# Reading a minibinder interface on tRNA 5-hydroxyuridine methyltransferase

A phenylalanine sits on a strand of tRNA 5-hydroxyuridine methyltransferase from Oceanobacillus, offering its aromatic ring to a binding partner. The helices nearby contribute a tyrosine, an alanine and several polar and charged side chains. A 76-residue minibinder is modelled against this site, which it meets with its second and third helices.

Target sequence: MEKDIESYLENLLPASSGAADVLEKYAEINHVPIINRSSMHMINLILKMKQPEKILEVGTAIGYSALRMLEGASKANIVTIEKDANRYQEAITNIKEQKRDNQIEVIFGDAAEVMQELAEKKLQYDVIFIDAAKGQYQVYFDLADKMLMPGGVLITDNVLFRGMVFSNEEVPKKYKTLVRKLRSYNEMLVNHPDYHTSIIPMDDGVSISYKK

Starting binder sequence: VIDDDDFEFDPDSDEEFLRFMLERAEALPPATRRAIEKELRDFRKSDLSPAERRKYKVMMARAMRSLEEGNARRNQ

Predicted structure:
Amino acid sequence: MEKDIESYLENLLPASSGAADVLEKYAEINHVPIINRSSMHMINLILKMKQPEKILEVGTAIGYSALRMLEGASKANIVTIEKDANRYQEAITNIKEQKRDNQIEVIFGDAAEVMQELAEKKLQYDVIFIDAAKGQYQVYFDLADKMLMPGGVLITDNVLFRGMVFSNEEVPKKYKTLVRKLRSYNEMLVNHPDYHTSIIPMDDGVSISYKK
Amino acid sequence: VIDDDDFEFDPDSDEEFLRFMLERAEALPPATRRAIEKELRDFRKSDLSPAERRKYKVMMARAMRSLEEGNARRNQ
């Protein structure tokens, strides 16, 4: 039932073209997790309305979402963080091929450690997008909160994790800790006095948090 | 774009590669330097074939040049 609605909406999306199409096919063949096309389209709607100048992304992977975000905010500068050396190399290659290496900087390192250094330099961002290690979302939020401008937007991908976060069904043992952390993260966000948060049940769930 | 044949080390020499990487990592932010140092420790312990080791060294040297470029822009 929910898959029928998601399929309907996905079929209404504009066909991916150019680099986006190539990267989507590459990710499918090589089993690289990238953001869902419907979620990416919604994020780009937000970016068109916000017109951010500075974006921080936590989790570069192959550079797909960083490149796609420039479709919504064509003049933005993006800093993105990747821990995996192979993914880092793929991302810088893809970004250079699209001639976007003057707008997108990929930092190699552990996300929390890199974010701490950016926060210590008092760097500020208009949008922060978290799409990495789901068990670390609270850590990333605490760091992101130091760097997000008032009026800025925090976006967290995959906050409902295959529906396990809201399901009444028994959670598989290997996911129990992760699901508890995601529930705690979602509750923290929606109750946070400095943020106005909505959780959108698109794909694996996307939270959108406006900082007052 | 840097041609991988122009690296300042012999890609068949693990020792030259490690020296090249470590010397350049000293100028990078601490979190990035630690990530590179971890990669190099894992490489030294690896059981990669000679061909795999050469491919890894070329990949990491390219990554280093990109990191240096990004660091220079961030510090302007």
């Amino acid at each position: 039932m929910e898959k029928d609605i998601e399929s309907y909406l996905e079929n209404l999306l504009p066909a991916s073209s150019g680099a986006a199409d190539v990267l989507e096919k590459y990710a499918e063949i090589n089993h690289v997790p990238i953001i869902n096309r419907s979620s990416m389209h919604m994020i780009n709607l937000i970016l068109k309305m916000k017109q951010p100048e500075k974006i921080l992304e936590v989790g570069t992977a192959i550079g797909y979402s960083a490149l796609r975000m420039l479709e919504g905010a064509s003049k933005a500068n993006i800093v993105t963080i990747e821990k995996d050396a192979n993914r880092y190399q793929e991302a810088i290659t893809n970004i250079k091929e699209q001639k976007r290496d003057n707008q997108i900087e990929v930092i190699f390192g552990d996300a929390a450690e890199v974010m701490q250094e950016l926060a210590e330099k008092k760097l500020q961002y208009d949008v922060i997008f978290i799409d990495a290690a789901k068990g670390q979302y609270q850590v990333y939020f605490d760091l992101a909160d130091k760097m997000l401008m008032p009026g800025g937007v925090l976006i967290t991908d995959n906050v409902l994790f295959r529906g396990m976060v809201f399901s009444n069904e028994e959670v598989p043992k290997k996911y129990k800790t992760l699901v508890r952390k995601l529930r705690s993260y979602n509750e923290m966000l929606v109750n946070h006095p400095d943020y106005h948060t909505s959780i959108i049940p698109m794909d694996d769930g996307v939270s959108i948090s406006y900082k007052k | 774009v840097i041609d991988d044949d122009d690296f300042e080390f012999d890609p068949d020499s693990d020792e030259e590669f490690l020296r090249f990487m470590l010397e350049r990592a000293e100028a990078l932010p601490p979190a990035t330097r630690r990530a590179i140092e971890k990669e190099l420790r894992d490489f030294r312990k690896s059981d990669l074939s000679p061909a795999e080791r050469r491919k890894y060294k070329v990949m990491m040297a390219r990554a280093m040049r990109s990191l240096e470029e990004g660091n220079a822009r961030r510090n302007q």

Every structure here is computed, and every gain, loss or tie in binding is likewise an estimate rather than a measurement.

In the starting model, binder helix 2 lies against the target's Phe108 and reaches Glu113, Val114 and Glu117. Helix 3 follows the target helix bearing Ala85 and Tyr88, and also touches Phe108. Each mutant is compared with its parent, the best design up to that point. All mutations are in the binder.

## Pro30 to Arg

Predicted affinity for the Pro30 to Arg mutant stays about the same. In helix 2, proline rests against the target's Glu117. Arginine might be expected to pair with that acid, but the model shows a backbone hydrogen bond and no salt bridge. Elsewhere, binder Glu69 loses its salt bridge to target Lys96. The parent keeps Pro30.

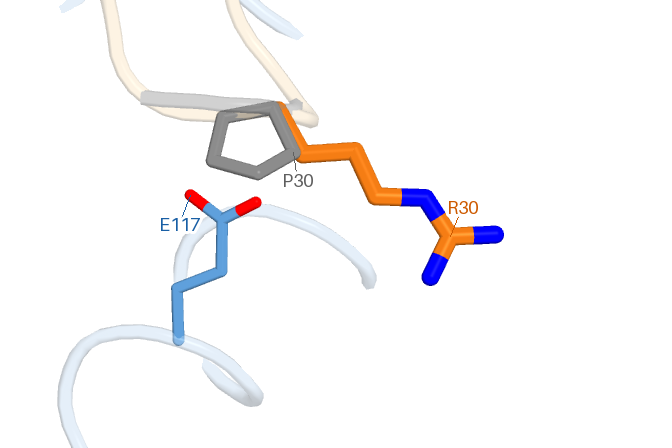
Pro30 to Arg beside target Glu117, with the old side chain in gray, the new one in orange and the target in blue. Only one of the repeated predictions is pictured each time, with dashes for its possible hydrogen bonds; the discussion ignores those that don't recur across predictions.

## Ala63 to Val

Changing Ala63 to Val is predicted to improve binding greatly. The alanine, in helix 3, touches the target's Tyr88. Valine keeps that contact and also reaches target Ala85, although binder Glu39 slips off Phe108. The added methyl groups probably fill space that alanine leaves empty, burying more nonpolar surface. This mutant becomes the parent.

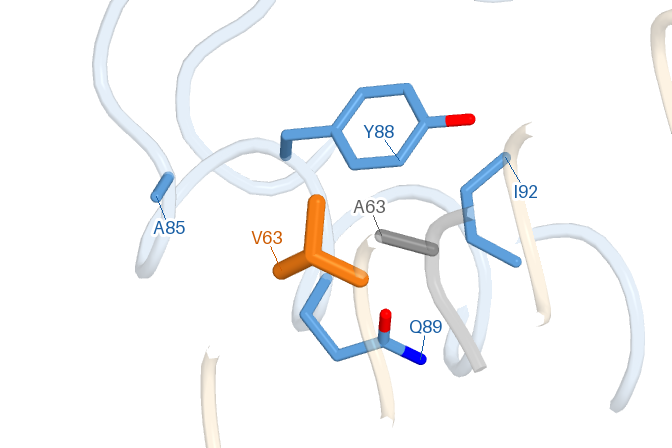
Ala63 to Val among target Ala85, Tyr88, Gln89 and Ile92.

## Arg62 to Lys and Leu67 to Phe

The binder carrying Arg62 to Lys and Leu67 to Phe falls far short of the parent in predicted binding. Both sit in helix 3, where Arg62 grazes target Gln89 and Leu67 lies against the rings of Tyr88 and Phe108. The mutant cannot be placed reliably on the target, so its contacts are unknown. A rigid phenyl ring may be too bulky here, but the lysine could share the blame. Neither mutation is kept.

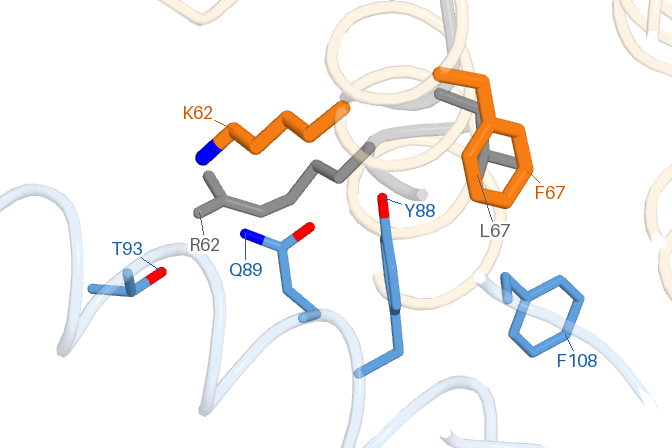
Arg62 to Lys and Leu67 to Phe with target Tyr88, Gln89, Thr93 and Phe108.

## Ala35 to Leu

Computed affinity for the Ala35 to Leu mutant is essentially unchanged. This helix 2 alanine touches the target's Phe108, and leucine extends to Lys83 and Gly109 as well. Binder Val63 also picks up Phe108. The contacts do not explain why the extra packing brings no benefit, a reminder that touching more of the target does not guarantee a gain. Ala35 stays.

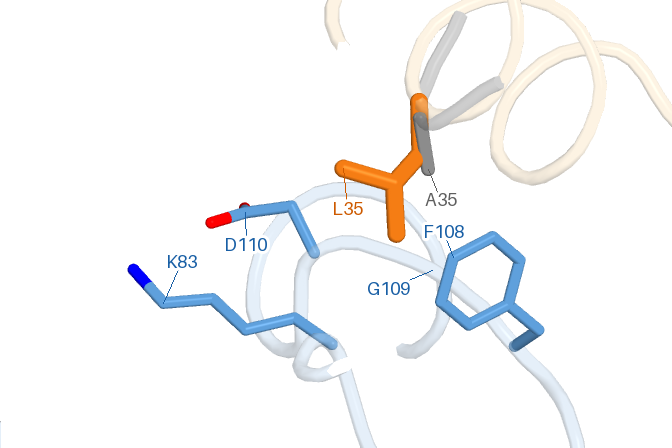
Ala35 to Leu near target Lys83, Phe108, Gly109 and Asp110.

## Met60 to Leu and Val63 to Leu

If Met60 to Leu and Val63 to Leu are introduced together, binding is expected to weaken sharply. In the parent, both helix 3 residues meet target Ala85, and Val63 also meets Tyr88. No dependable model of the mutant complex emerges. Leucine may overfill the space that suits valine, or its fork may fit poorly where flexible methionine lay. The pair cannot separate these explanations, and the parent stands.

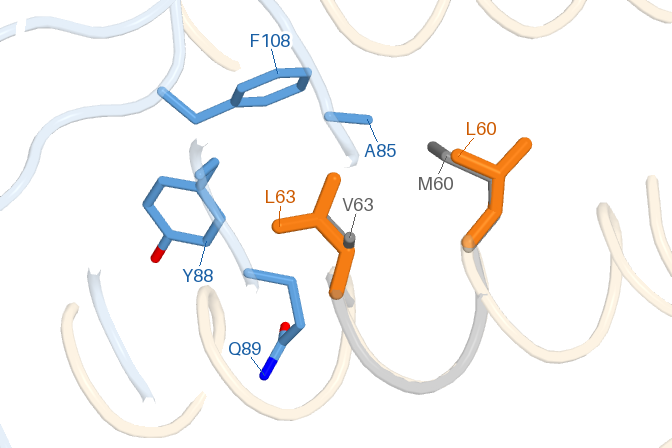
Met60 to Leu and Val63 to Leu, overlaid on the parent's pose, with target Ala85, Tyr88, Gln89 and Phe108.

## Ala31 to Asn and Val63 to His

With Ala31 to Asn and Val63 to His, the binder does far worse than the parent in predicted binding. Ala31, in helix 2, nestles against target Glu113 and Val114 and makes a backbone hydrogen bond to Glu117. Val63 occupies the space by target Ala85 and Tyr88. Both replacements are larger and more polar, so either could crowd the interface or bury a group that prefers water. This is inference, since the mutant's position is uncertain. Both mutations are dropped.

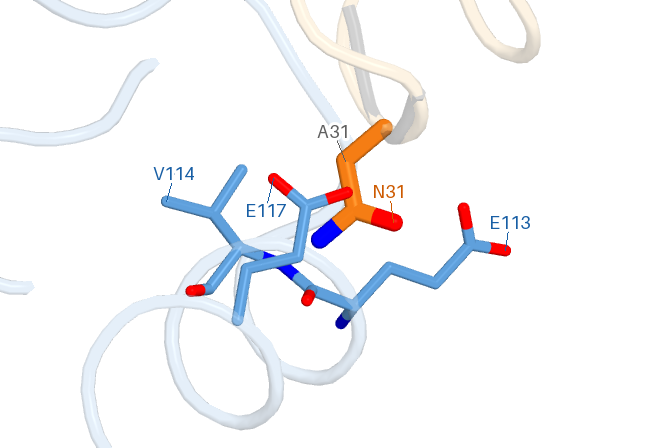
Ala31 to Asn, overlaid on the parent's pose, beside target Glu113, Val114 and Glu117.

## Arg74 to Glu

Predicted affinity for the Arg74 to Glu mutant drops steeply. Near the end of helix 3, Arg74 forms a salt bridge with the target's Glu105. Glutamate reverses the charge, and the binder no longer settles into a trustworthy pose. The likely cause is that attraction to Glu105 turns into repulsion. The parent retains its arginine.

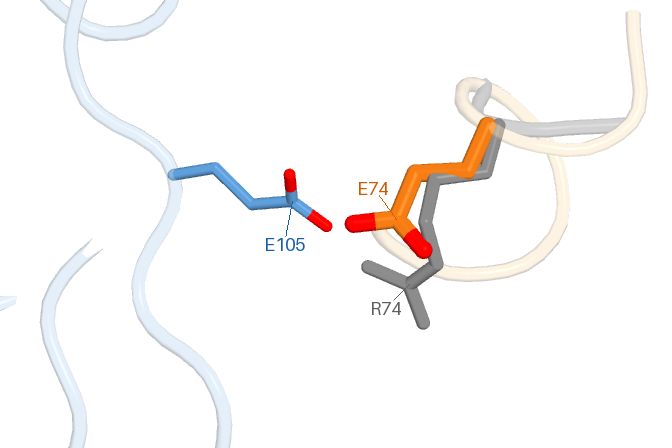
Arg74 to Glu, overlaid on the parent's pose, next to target Glu105.

## Ala31 to Val and Thr32 to Trp

Introducing Ala31 to Val with Thr32 to Trp is predicted to weaken binding severely. In helix 2, Thr32 both leans on the target's Phe108 and hydrogen-bonds to its backbone. Tryptophan lacks threonine's hydroxyl and is much larger, while valine adds bulk where Ala31 approaches target Glu113 and Val114. Either could push the helix away, though there is no reliable structure to confirm it. Neither mutation goes forward.

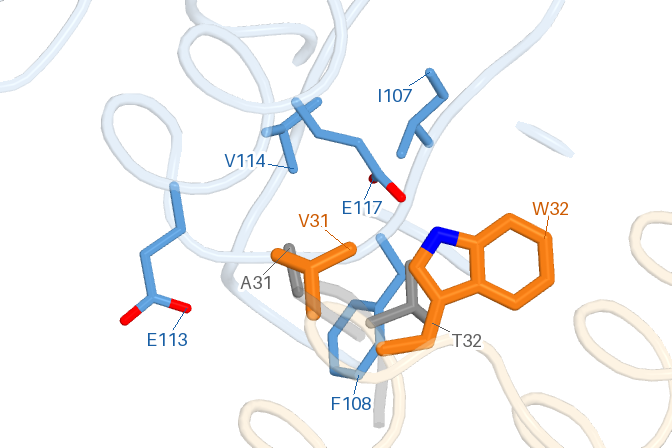
Ala31 to Val and Thr32 to Trp with target Ile107, Phe108, Glu113, Val114 and Glu117.

## Arg34 to Gly

The binder carrying Arg34 to Gly trails the parent by a wide margin in modelled binding. Arg34 forms a salt bridge with target Glu113, whereas glycine makes no lasting contact. Losing that charge pair is the simplest explanation, but glycine's flexibility may also loosen helix 2, which carries several residues facing Phe108. Arg34 is retained.

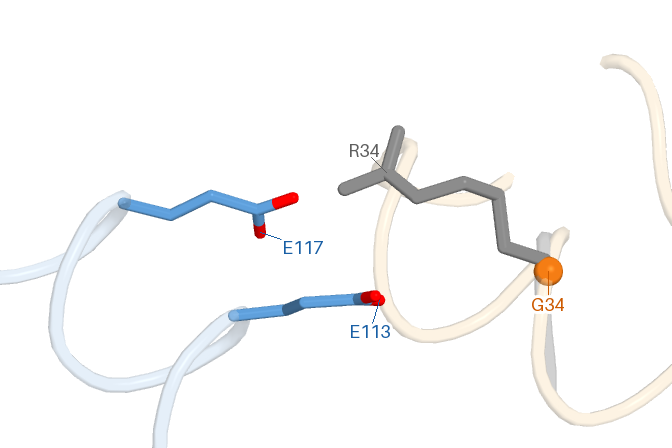
Arg34 to Gly near target Glu113 and Glu117.

## Met59 to Ile and Arg62 to Thr

Computed affinity for the mutant with Met59 to Ile and Arg62 to Thr falls a long way. In helix 3, Met59 covers target Ala85 and Asn86, and isoleucine gives up both for Gln89. Threonine only brushes Gln89, as arginine does, and binder Glu39 regains Phe108. The lost packing may be responsible. Both new residues also branch at the beta carbon, next to the backbone, which can destabilize a helix. The parent is unchanged.

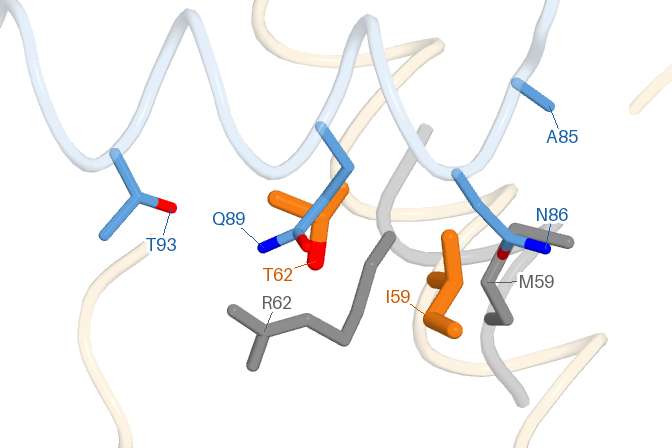
Met59 to Ile and Arg62 to Thr with target Ala85, Asn86, Gln89 and Thr93.

## Pro30 to Lys

If Pro30 to Lys is introduced, binding is expected to stay about the same. Proline's packing against target Glu117 gives way to a glancing contact. As with arginine, a positive charge near this acid yields no salt bridge, perhaps because the side chain remains mostly in water. Proline stays.

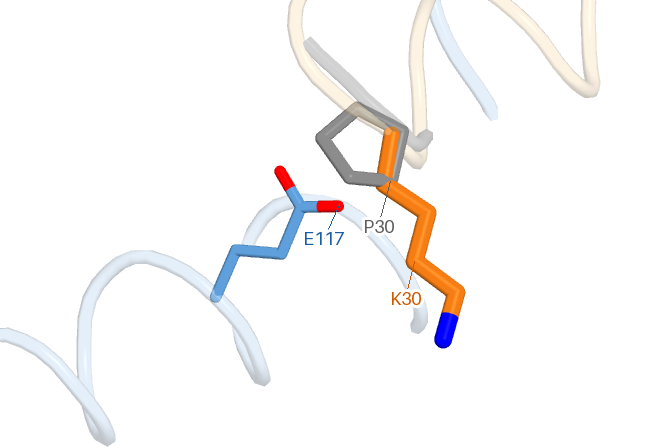
Pro30 to Lys beside target Glu117.

## Pro30 to Asn and Arg73 to Asn

The binder with Pro30 to Asn and Arg73 to Asn roughly matches the parent in predicted binding. Asn30 only skims target Glu117, and position 73, late in helix 3, loses its faint contact with target Asp101. Binder Val63 gains a contact with Gln89. Neither mutated position appears to bear much load in this parent, and the pair is not adopted.

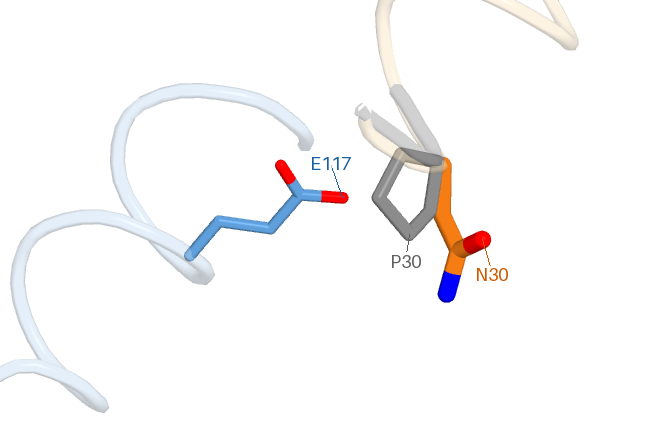
Pro30 to Asn beside target Glu117.

## Leu67 to Ile

Predicted affinity for the Leu67 to Ile mutant goes up. Both side chains contact the target's Tyr88 and Phe108, so the partners alone do not explain the gain. The two residues are isomers, which suggests that isoleucine's differently placed branch fits the rings more closely. This mutant becomes the parent, carrying Val63 and Ile67.

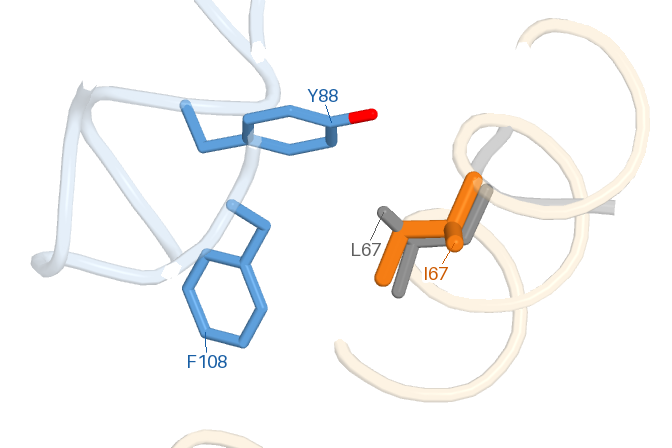
Leu67 to Ile against target Tyr88 and Phe108.

## Asp5 to Lys and Met59 to Phe

Adding Asp5 to Lys and Met59 to Phe is predicted to improve binding. Position 5 lies in a loop and has no persistent target contact with either side chain. Phe59 keeps methionine's contacts with target Ala85 and Asn86 and adds Gln89, which binder Arg62 now also lies against. In exchange, Val63 loses its contact with Ala85 and a backbone hydrogen bond to Gln89, and binder Ser66 leaves target Ile92.

A broad ring spread along the target helix plausibly explains the gain, but the charge reversal at position 5 could act at a distance, and neither mutation is tested alone. Both pass into the new parent.

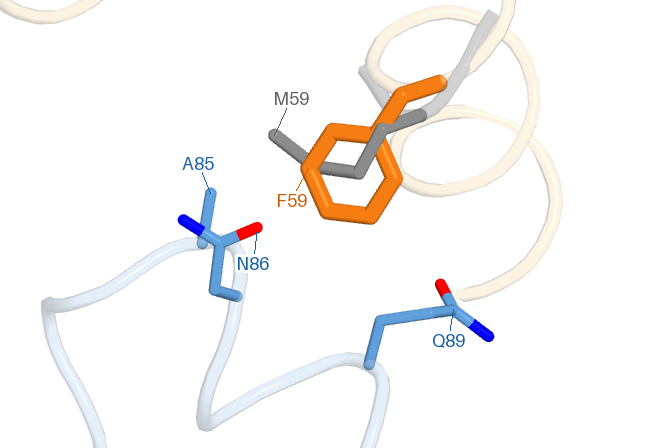
Met59 to Phe with target Ala85, Asn86 and Gln89.

## Ile67 to Pro

The binder carrying Ile67 to Pro lags far behind the parent in predicted binding. Isoleucine's packing against target Tyr88 and Phe108 gives way to a complex that cannot be modelled with confidence. Proline has a shorter reach and lacks the amide hydrogen needed for helical hydrogen bonding, so it probably both reduces packing and distorts helix 3. Ile67 is kept.

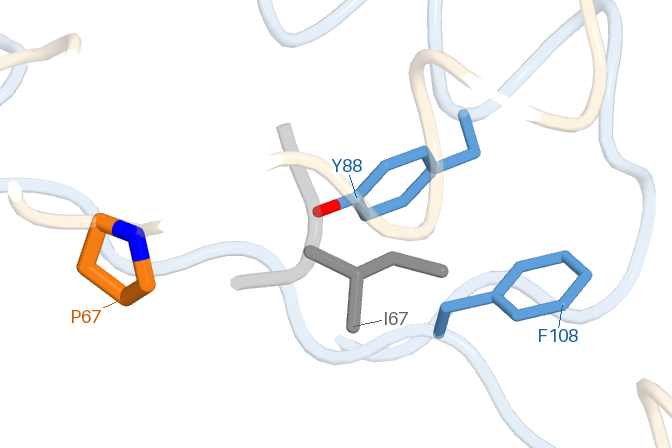
Ile67 to Pro, overlaid on the parent's pose, with target Tyr88 and Phe108.

## The design with Asp5 to Lys, Met59 to Phe, Ala63 to Val and Leu67 to Ile

The best design of the series carries these four mutations. Its predicted binding is far better than that of the start, and its interface is modelled with confidence.

Final binder sequence: VIDDKDFEFDPDSDEEFLRFMLERAEALPPATRRAIEKELRDFRKSDLSPAERRKYKVFMARVMRSIEEGNARRNQ

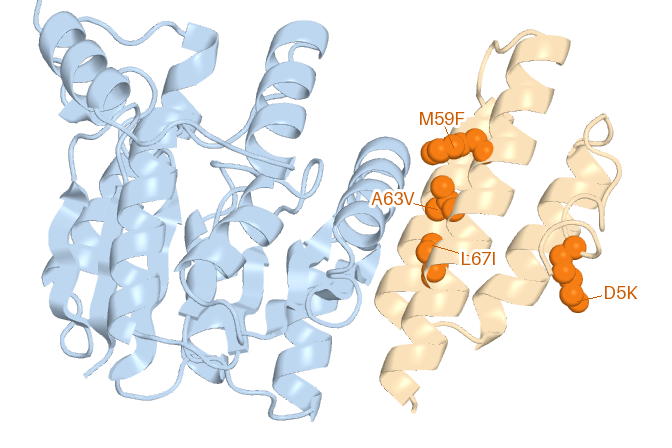
The whole final complex, with the target in pale blue, the binder in pale orange and the side chains that differ from the start as orange spheres.

## What this target wants from a binder

On helix 3, the predictions favor nonpolar side chains of particular shapes: valine at 63 against target Tyr88, and isoleucine at 67 against Tyr88 and Phe108. Phenylalanine at 59, across target Ala85, Asn86 and Gln89, is also favored, though only on the evidence of a double mutant. On helix 2, the favored designs keep a small Ala31 and the hydrogen-bonding Thr32, with Ala35 and Ile36 against Phe108.

Around this core, the predictions favor positive charges that form salt bridges, namely Arg34 with target Glu113 and Arg74 with target Glu105. The final model also pairs binder Glu69 with Lys96 and binder Arg73 with Asp101, although neither is tested alone. Position 30 accepts several polar residues, and position 35 accepts leucine, without benefit.

The clearest things to avoid are glycine at 34, proline at 67 and an acid at 74. Larger residues at 31, 32 and 63, phenylalanine at 67 and isoleucine at 59 are also suspect, along with the accompanying changes at 60 and 62, but each is seen only as half of a pair.